The target is an RNA-binding S4 domain-containing protein from an Acidobacteriota bacterium, and the sequence used here may be just one domain of it. Its binding site is a leucine-rich stretch of strands bordered by loops and acidic side chains.

Target sequence: MRLDLYLKNTRLVKRRSSAKAAVLDGAVLVNGHPGKPGKEVRAGDLLLILEEDGAPVLIRVLREALRPVPKGKEGEFFAVEGGEK

The starting design was an 86-residue minibinder: SEEMEELVKEISAILDFMEERVKKYFETGNEYIIEIYRAVKNLKKRLKELVKKRDLEKLRKLKRYLEHLKPFLERLEEELEKEKKQ

This is the structural model for those sequences.
């Protein structure tokens, strides 16, 4: 599924106007490579999400998020790896 | 241009520091260390692209990203040291 949609539906990018903007700024790396909004994201991928004013977030994709993830169900879709949370 | 030259110097120093630190833990096979190693290599390429485009705003963002990524790497390394003591 698209990287920008995954970030939007999981709410992993909260502090920017859109997930697409974050990706275009180079703030999101998929398996160490800077992503593009339409980059394919799969279960098992590692996402490193860089922040200007806080710690980055490193997550493992567990499953696709084709619709907005219900609050409290985020752990079914990704696991926070390394560092805080 | 003077700001750009200073940004490039600072960004390069952070990236070089991180690359050297990651090399120390690379043989552990830790996938987070490998992920950051790849990120550092690709962010060096991005630095060159941003300089070529003279994109000062994104250079400032890249510096801020790295100021937070460096301590993140340091915390991961601390966790790896704890695991060695088991």
């Amino acid at each position: 599924m698209r990287l920008d949609l995954y970030l939007k539906n999981t709410r992993l990018v909260k502090r920017r106007s859109s997930a697409k903007a974050a990706v275009l700024d180079g703030a999101v790396l998929v398996n160490g490579h800077p992503g593009k909004p339409g980059k394919e994201v799969r279960a098992g991928d590692l996402l490193l999400i860089l922040e200007e004013d806080g710690a980055p977030v490193l997550i493992r994709v567990l499953r696709e998020a084709l619709r907005p993830v219900p609050k409290g169900k985020e752990g079914e879709f990704f696991a926070v790896e390394g560092g805080e949370k | 241009s003077e700001e750009m030259e200073e940004l490039v110097k600072e960004i390069s120093a952070i990236l070089d520091f991180m690359e050297e630190r990651v090399k120390k833990y690379f043989e552990t096979g830790n996938e987070y260390i490998i992920e950051i190693y790849r990120a550092v290599k690709n962010l060096k390429k991005r630095l060159k692209e941003l300089v070529k485009k003279r994109d000062l705003e994104k250079l400032r963002k890249l510096k801020r990203y790295l100021e937070h990524l460096k301590p993140f790497l340091e915390r991961l390394e601390e966790e790896l040291e704890k695991e060695k003591k088991q």

The binder's second helix ran past the target's N31 to P34 loop and L46, with its ends reaching R60 and D25. Its third helix covered the target's L48, L50 and P56 and met the acidic loop around E52.

All structures and binding effects described here are model predictions, not experimental findings. A script chose the edits, all in the binder, and each trial was compared with the working design, the best one up to that point.

## Trial 1: R46H and Y65F

R46H and Y65F were tried together, and predicted affinity fell sharply. The variant could not be placed reliably on the target. In the starting design, R46 on the second helix hydrogen-bonded to the backbone of target D25, while Y65 on the third lay against target A27, L50, E51 and E52. Histidine may lack arginine's reach, and phenylalanine removes a hydroxyl near acidic residues, but neither edit was tested alone.

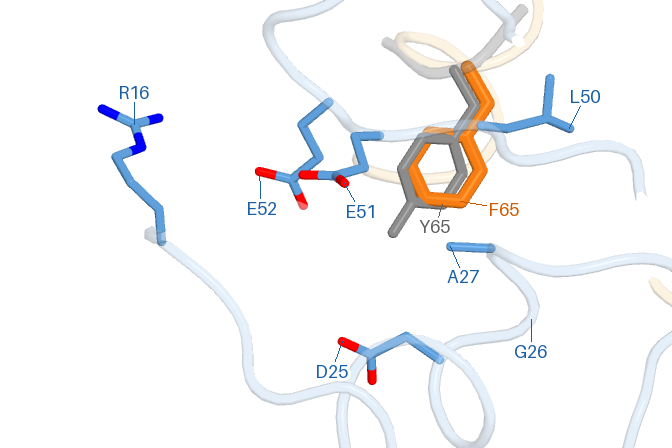
Y65F beside target D25, A27, L50 and E52, with the old side chain gray, the new one orange and the target's residues blue. These views use one predicted model apiece and draw its polar contacts as dashes; a bond that most other predictions lack is treated as absent in the text.

## Trial 2: N42D and F72H

With N42D and F72H, the modelled interaction became much weaker, and no dependable pose emerged. Binder N42 had hydrogen-bonded to target H33 and the G32 backbone, and F72 had rested on target P56, L58 and G82. Aspartate loses the amide's ability to donate hydrogen bonds, while histidine brings polarity to a greasy patch. Either could have mattered.

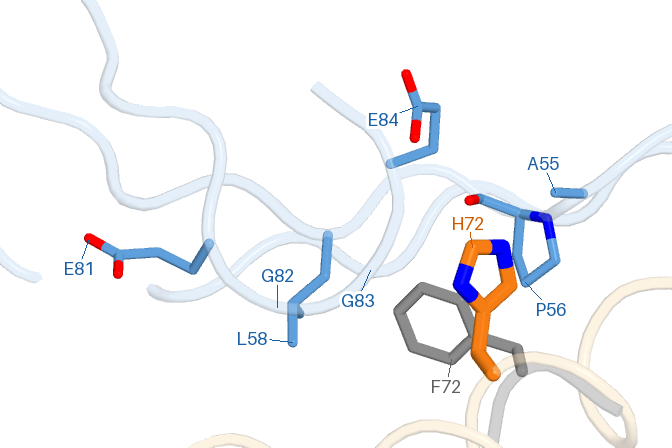
F72H, overlaid on the earlier pose, near target P56, L58 and G82.

## Trial 3: A39P and L76F

A39P with L76F made a far poorer predicted binder, whose position on the target was uncertain. Binder A39 had only grazed target L29, G32 and L48, and L76 had touched target G82. Proline probably disrupted the second helix, though the bulkier phenylalanine may also have fitted badly.

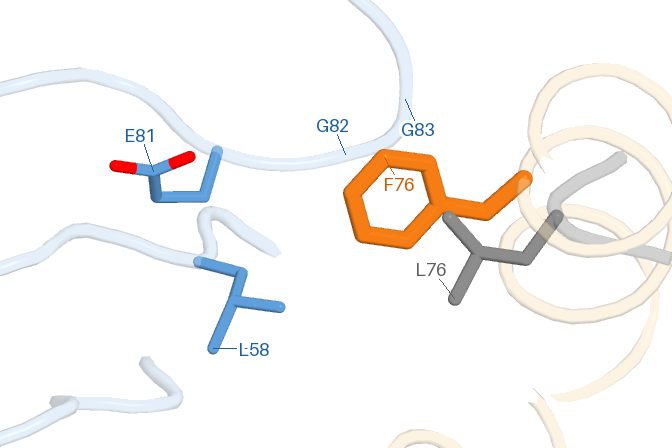
L76F, overlaid on the earlier pose, near target L58, E81 and G82.

## Trial 4: E35D and A39S

Predicted affinity was much lower after E35D and A39S, and the complex did not settle into a trustworthy arrangement. Binder E35 had leaned on target N31 and L46 and hydrogen-bonded to the G32 backbone. Aspartate offers less carbon for packing and is less comfortable in a helix, which may explain the loss. Serine added a hydroxyl one turn away.

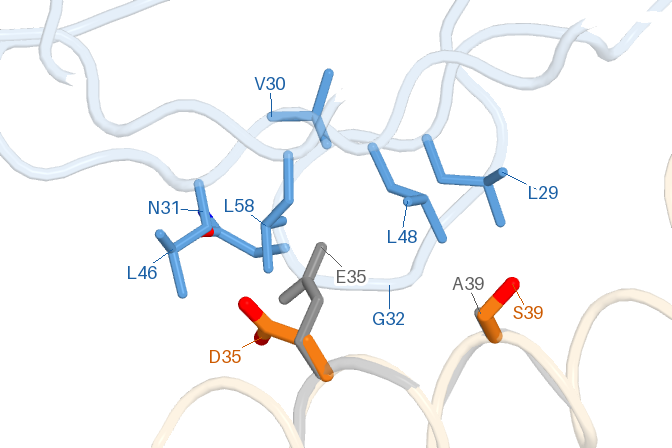
E35D and A39S, overlaid on the earlier pose, near target L29, N31, G32 and L46.

## Trial 5: N42L, L69K and F72Y

The modelled interface deteriorated badly under N42L, L69K and F72Y, leaving no credible pose. Leucine cannot make N42's hydrogen bonds to the target loop. Lysine put a charge where binder L69 had nestled among target L48, L50 and P56, and tyrosine added a hydroxyl to the ring next door. Each was a plausible liability.

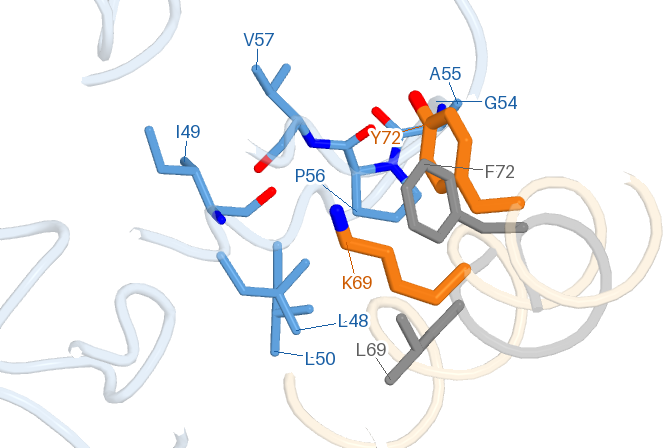
F72Y and L69K, overlaid on the earlier pose, near target L48, L50 and P56.

## Trial 6: E35K and F72L

Combining E35K and F72L sent predicted affinity steeply down. Lysine reversed the charge beside target N31 and L46, and leucine removed the flat ring that had covered target P56, L58 and G82. Without a reliable pose, there were no new contacts to show which mattered more.

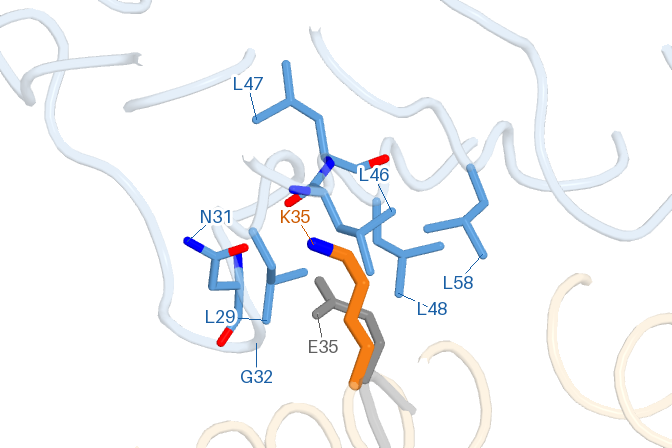
E35K, overlaid on the earlier pose, near target N31, G32 and L46.

## Trial 7: R38L and R64D

R38L and R64D greatly weakened the modelled interaction, and the binder's placement became doubtful. Binder R38 had lain against target G32, while R64 had formed a salt bridge with target E52. Aspartate turned that pairing into a meeting of negative charges, a likely cost, although the leucine could have contributed.

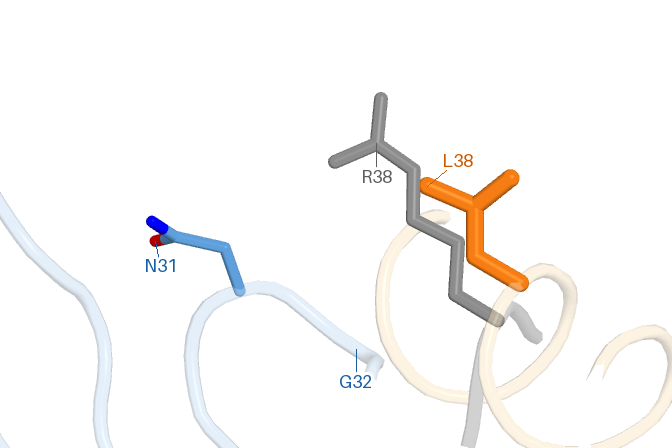
R38L beside target N31 and G32.

## Trial 8: E35V and R64K

With E35V and R64K, predicted affinity rose. Binder V35 still packed against target N31 and L46 but gave up the hydrogen bond to G32. K64 stayed against target E52 without the salt bridge. Nearby, binder Y32 gained contact with target L46 and R38 hydrogen-bonded to the N31 backbone, while N42 lost its packing on H33.

An uncharged valine may suit the leucine-lined surface better than glutamate, though the edits were not separated. Both were carried into the working design.

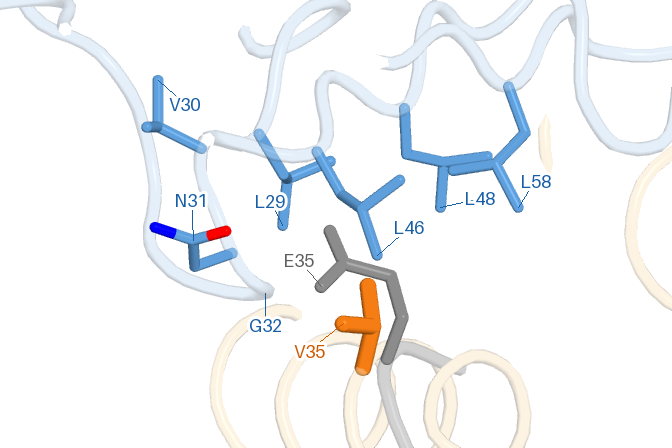
E35V near target N31, G32, L46 and L48.

## Trial 9: A39S and H68N

A39S and H68N left predicted affinity essentially unchanged, and neither was kept. Like alanine, serine only brushed target L29, G32 and L48. On the third helix, asparagine packed less widely than histidine but hydrogen-bonded to the backbone of target E51, E52 and G54, perhaps an even trade. Serine's tolerance here pointed toward E35D as the problem in trial 4.

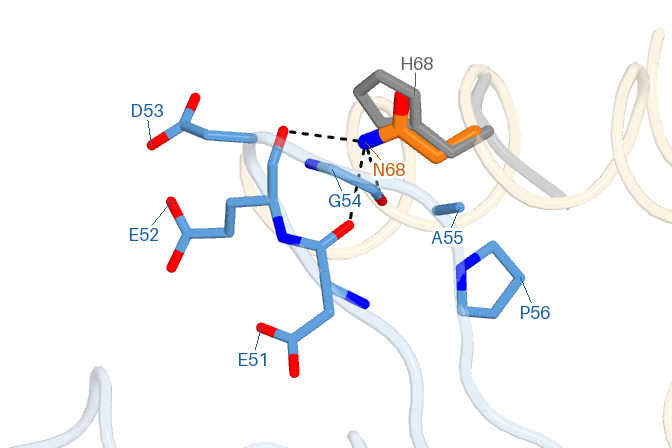
H68N beside the target loop from E51 to P56.

## Trial 10: Y65L and F72M

The variant with Y65L and F72M was a poorer predicted binder and was set aside. Binder L65 kept the tyrosine's partners. M72 held target P56 and reached L48, but left L58 and G82. Binder H68 gained contact with target A55 while losing its hydrogen bond to E52 and its packing on D53, and K61 stopped packing against E52. Removing both rings seemed to loosen the third helix's fit.

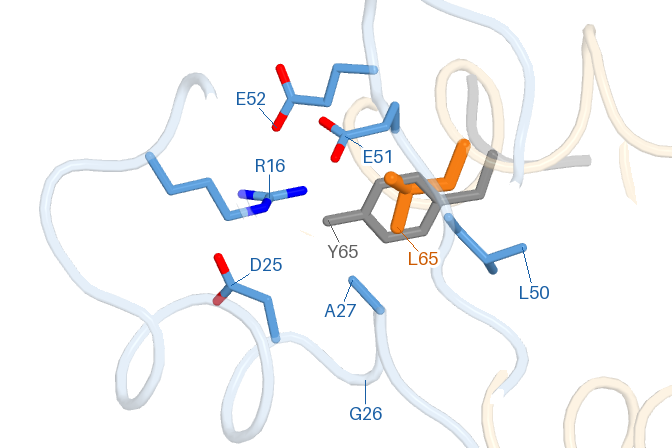
Y65L near target A27, L50, E51 and E52.

## Trial 11: R38H and A39Y

After R38H and A39Y, the modelled interface deteriorated severely. Binder H38 stayed against target G32 and H33 but lost arginine's hydrogen bond to N31. Y39 packed against target L29 and L50 and made a backbone hydrogen bond with G32. Target L48 gained contact with binder V35 and lost it with L69. The contacts do not account for so large a drop, but a big ring in alanine's place may have strained the fit.

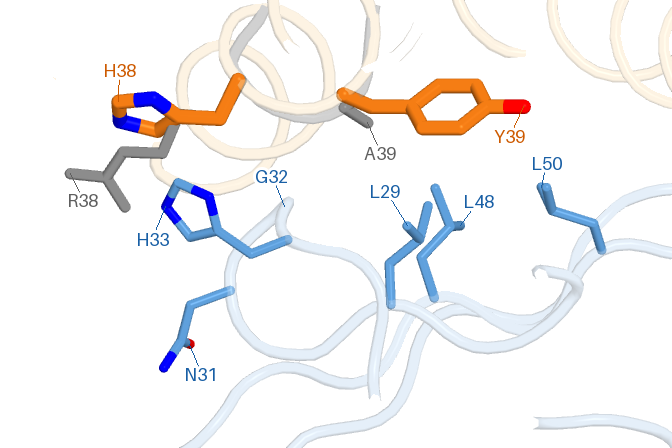
R38H and A39Y near target L29, N31, G32, H33 and L50.

## Trial 12: E31L, Y32F and L69R

E31L, Y32F and L69R gave far lower predicted affinity and no convincing pose. The first edit removed the partner for a salt bridge with target R60, and the second removed a hydroxyl in a residue that had hydrogen-bonded to target E81. The third put a charge against target L48, L50 and P56, as in trial 5. The cost could not be assigned to any one of them.

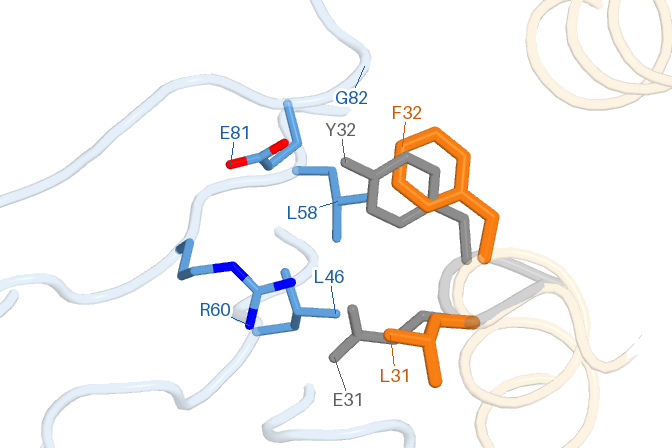
Y32F and E31L, overlaid on the earlier pose, near target L46, R60 and E81.

## Trial 13: K61R and L69F

The modelled interaction held steady with K61R and L69F, so the working design stayed as it was. Binder R61 kept the salt bridge to target D25 and added one to E52, while Y65 gained a hydrogen bond to D25. F69 covered target L48, L50 and P56 just as leucine had, suggesting room for another hydrophobic shape. The extra polar contacts brought no net predicted benefit.

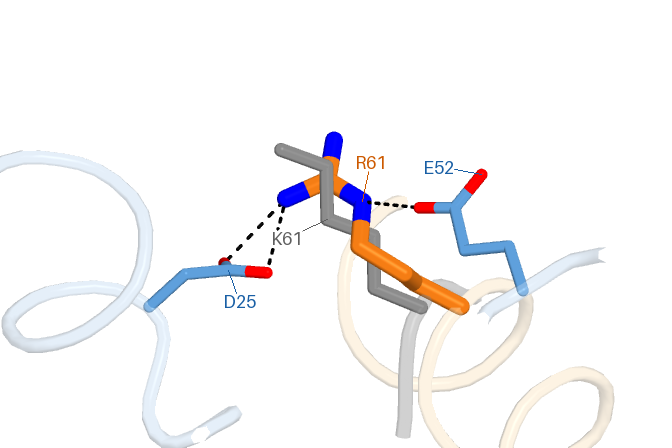
K61R beside target D25 and E52.

## Trial 14: A39D, N42I and F72Y

Predicted affinity plunged with A39D, N42I and F72Y, and the binder had no well-defined position. Aspartate introduced a charge near target L29 and L48, isoleucine removed the amide that bonded to target G32 and H33, and tyrosine again added a hydroxyl near target P56 and L58. Any of these mismatches might have been enough.

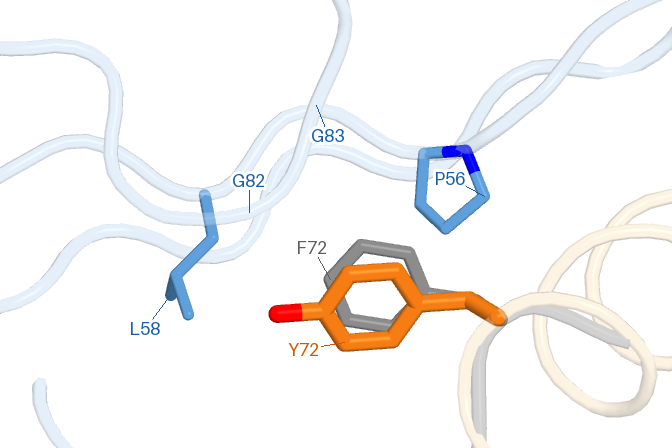
F72Y, overlaid on the earlier pose, near target P56, L58 and G82.

## Trial 15: Y32R, E57K and Y65R

Y32R, E57K and Y65R together improved the modelled interface. Binder R65 kept the tyrosine's packing partners, added salt bridges to target D25 and E52, and hydrogen-bonded to the D25 backbone. R32 stayed against target L58 and E81, now bonding to the E81 backbone, but left L46. Binder F72 lost contact with target L58, and position 57 had no persistent contact before or after.

Each edit made the binder more positive, which may suit this acid-rimmed site. All three joined the working design.

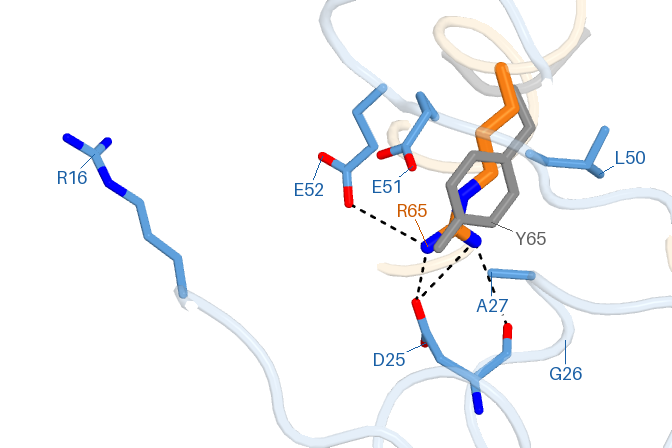
Y65R near target D25, A27, L50 and E52.

## Trial 16: K61R and R65Y

K61R with R65Y was about as good a predicted binder as the working design and was not adopted. The restored tyrosine lost arginine's salt bridges but hydrogen-bonded to target D25, while binder R61 bridged to both D25 and E52, possibly compensating. Binder L43 lost contact with target L50, L69 with P56, and H68 lost its hydrogen bond to G54.

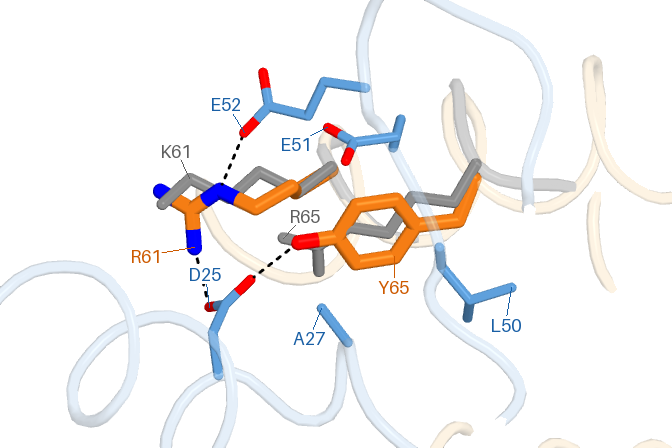
R65Y and K61R near target D25, A27, L50 and E52.

## Trial 17: I11A, R38D and K61R

Predicted affinity hardly moved after I11A, R38D and K61R, and none was retained. Position 11, on the first helix, had no lasting target contact. Binder D38 touched only target G32, and R61 preserved the salt bridge to D25. Elsewhere, binder R46 gained contact with target G26, F72 replaced L69 against target L48, and R65 and H68 lost backbone hydrogen bonds to target D25 and G54, respectively.

Arginine at 38 thus looked dispensable, which shifted suspicion toward R64D in trial 7 and A39Y in trial 11.

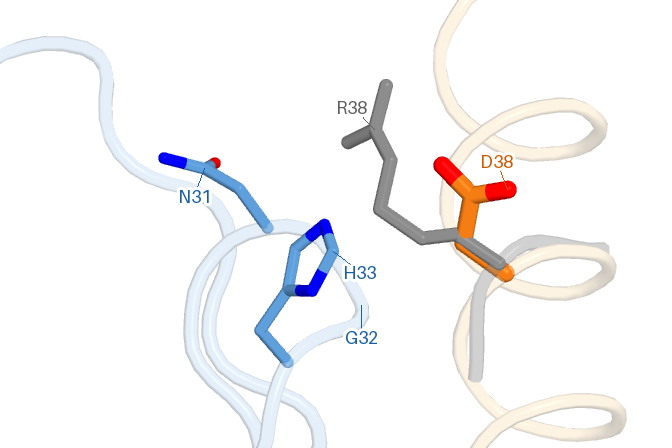
R38D beside target N31, G32 and H33.

## Trial 18: A39S, R65Y and H68N

With A39S, R65Y and H68N, the modelled interaction was about as strong as before, and the edits were dropped. Binder S39 and N68 behaved much as in trial 9. Y65 kept its packing but lost arginine's polar links to target D25 and E52, while binder I36 gained contact with target L48 and K61 packed against D25. Since tyrosine had again returned at no net cost, Y65R alone probably did not explain trial 15.

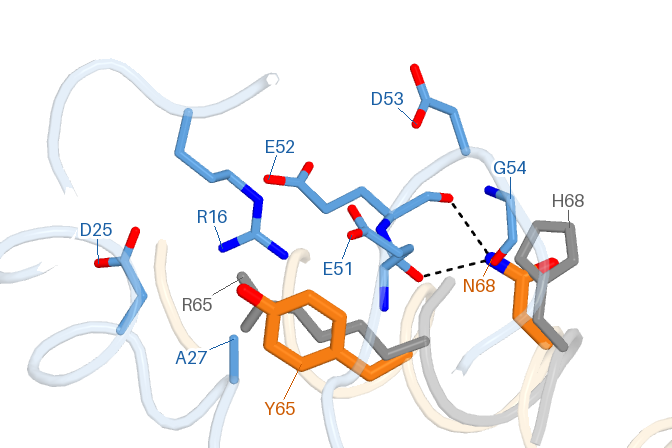
R65Y and H68N near target D25, A27 and E51 to G54.

## What this target wants from a binder

The best design came from trial 15 and carried Y32R, E35V, E57K, R64K and Y65R. Its predicted affinity was far higher than that of the starting design, and its interface was modelled with confidence.

Final sequence: SEEMEELVKEISAILDFMEERVKKYFETGNERIIVIYRAVKNLKKRLKELVKKRDLKKLRKLKKRLEHLKPFLERLEEELEKEKKQ

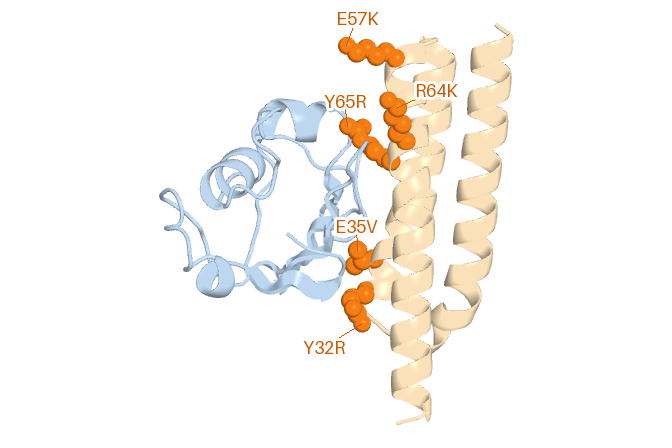
The whole final complex, with the target pale blue, the binder pale orange and the side chains that differ from the start as orange spheres.

The predictions favored a hydrophobic center, with binder V35 against target L46, L43 against L50, leucine or phenylalanine at 69 over L48, L50 and P56, and F72 against P56 and G82. Binder position 39 did best when small, as alanine or serine.

Around that center, they favored positive or hydrogen-bonding side chains facing the target's acids. That meant arginine at binder position 32 near target E81, lysine or arginine at 61, lysine at 64, and arginine or tyrosine at 65 near target D25 and E52. Histidine or asparagine at 68 served the adjoining loop backbone. Binder E31, N42 and R46 supplied polar links to target R60, G32 and H33, and D25, respectively, while position 38 accepted even aspartate.

Every edit came with others, so these preferences are inferences. The predictions argued against a charge at binder position 69, aspartate at 64, aspartate or lysine at 35, and proline, aspartate or a large ring at 39. Every variant that replaced E31, N42, R46, F72 or L76 was also a poorer predicted binder, making those residues the prudent ones to keep.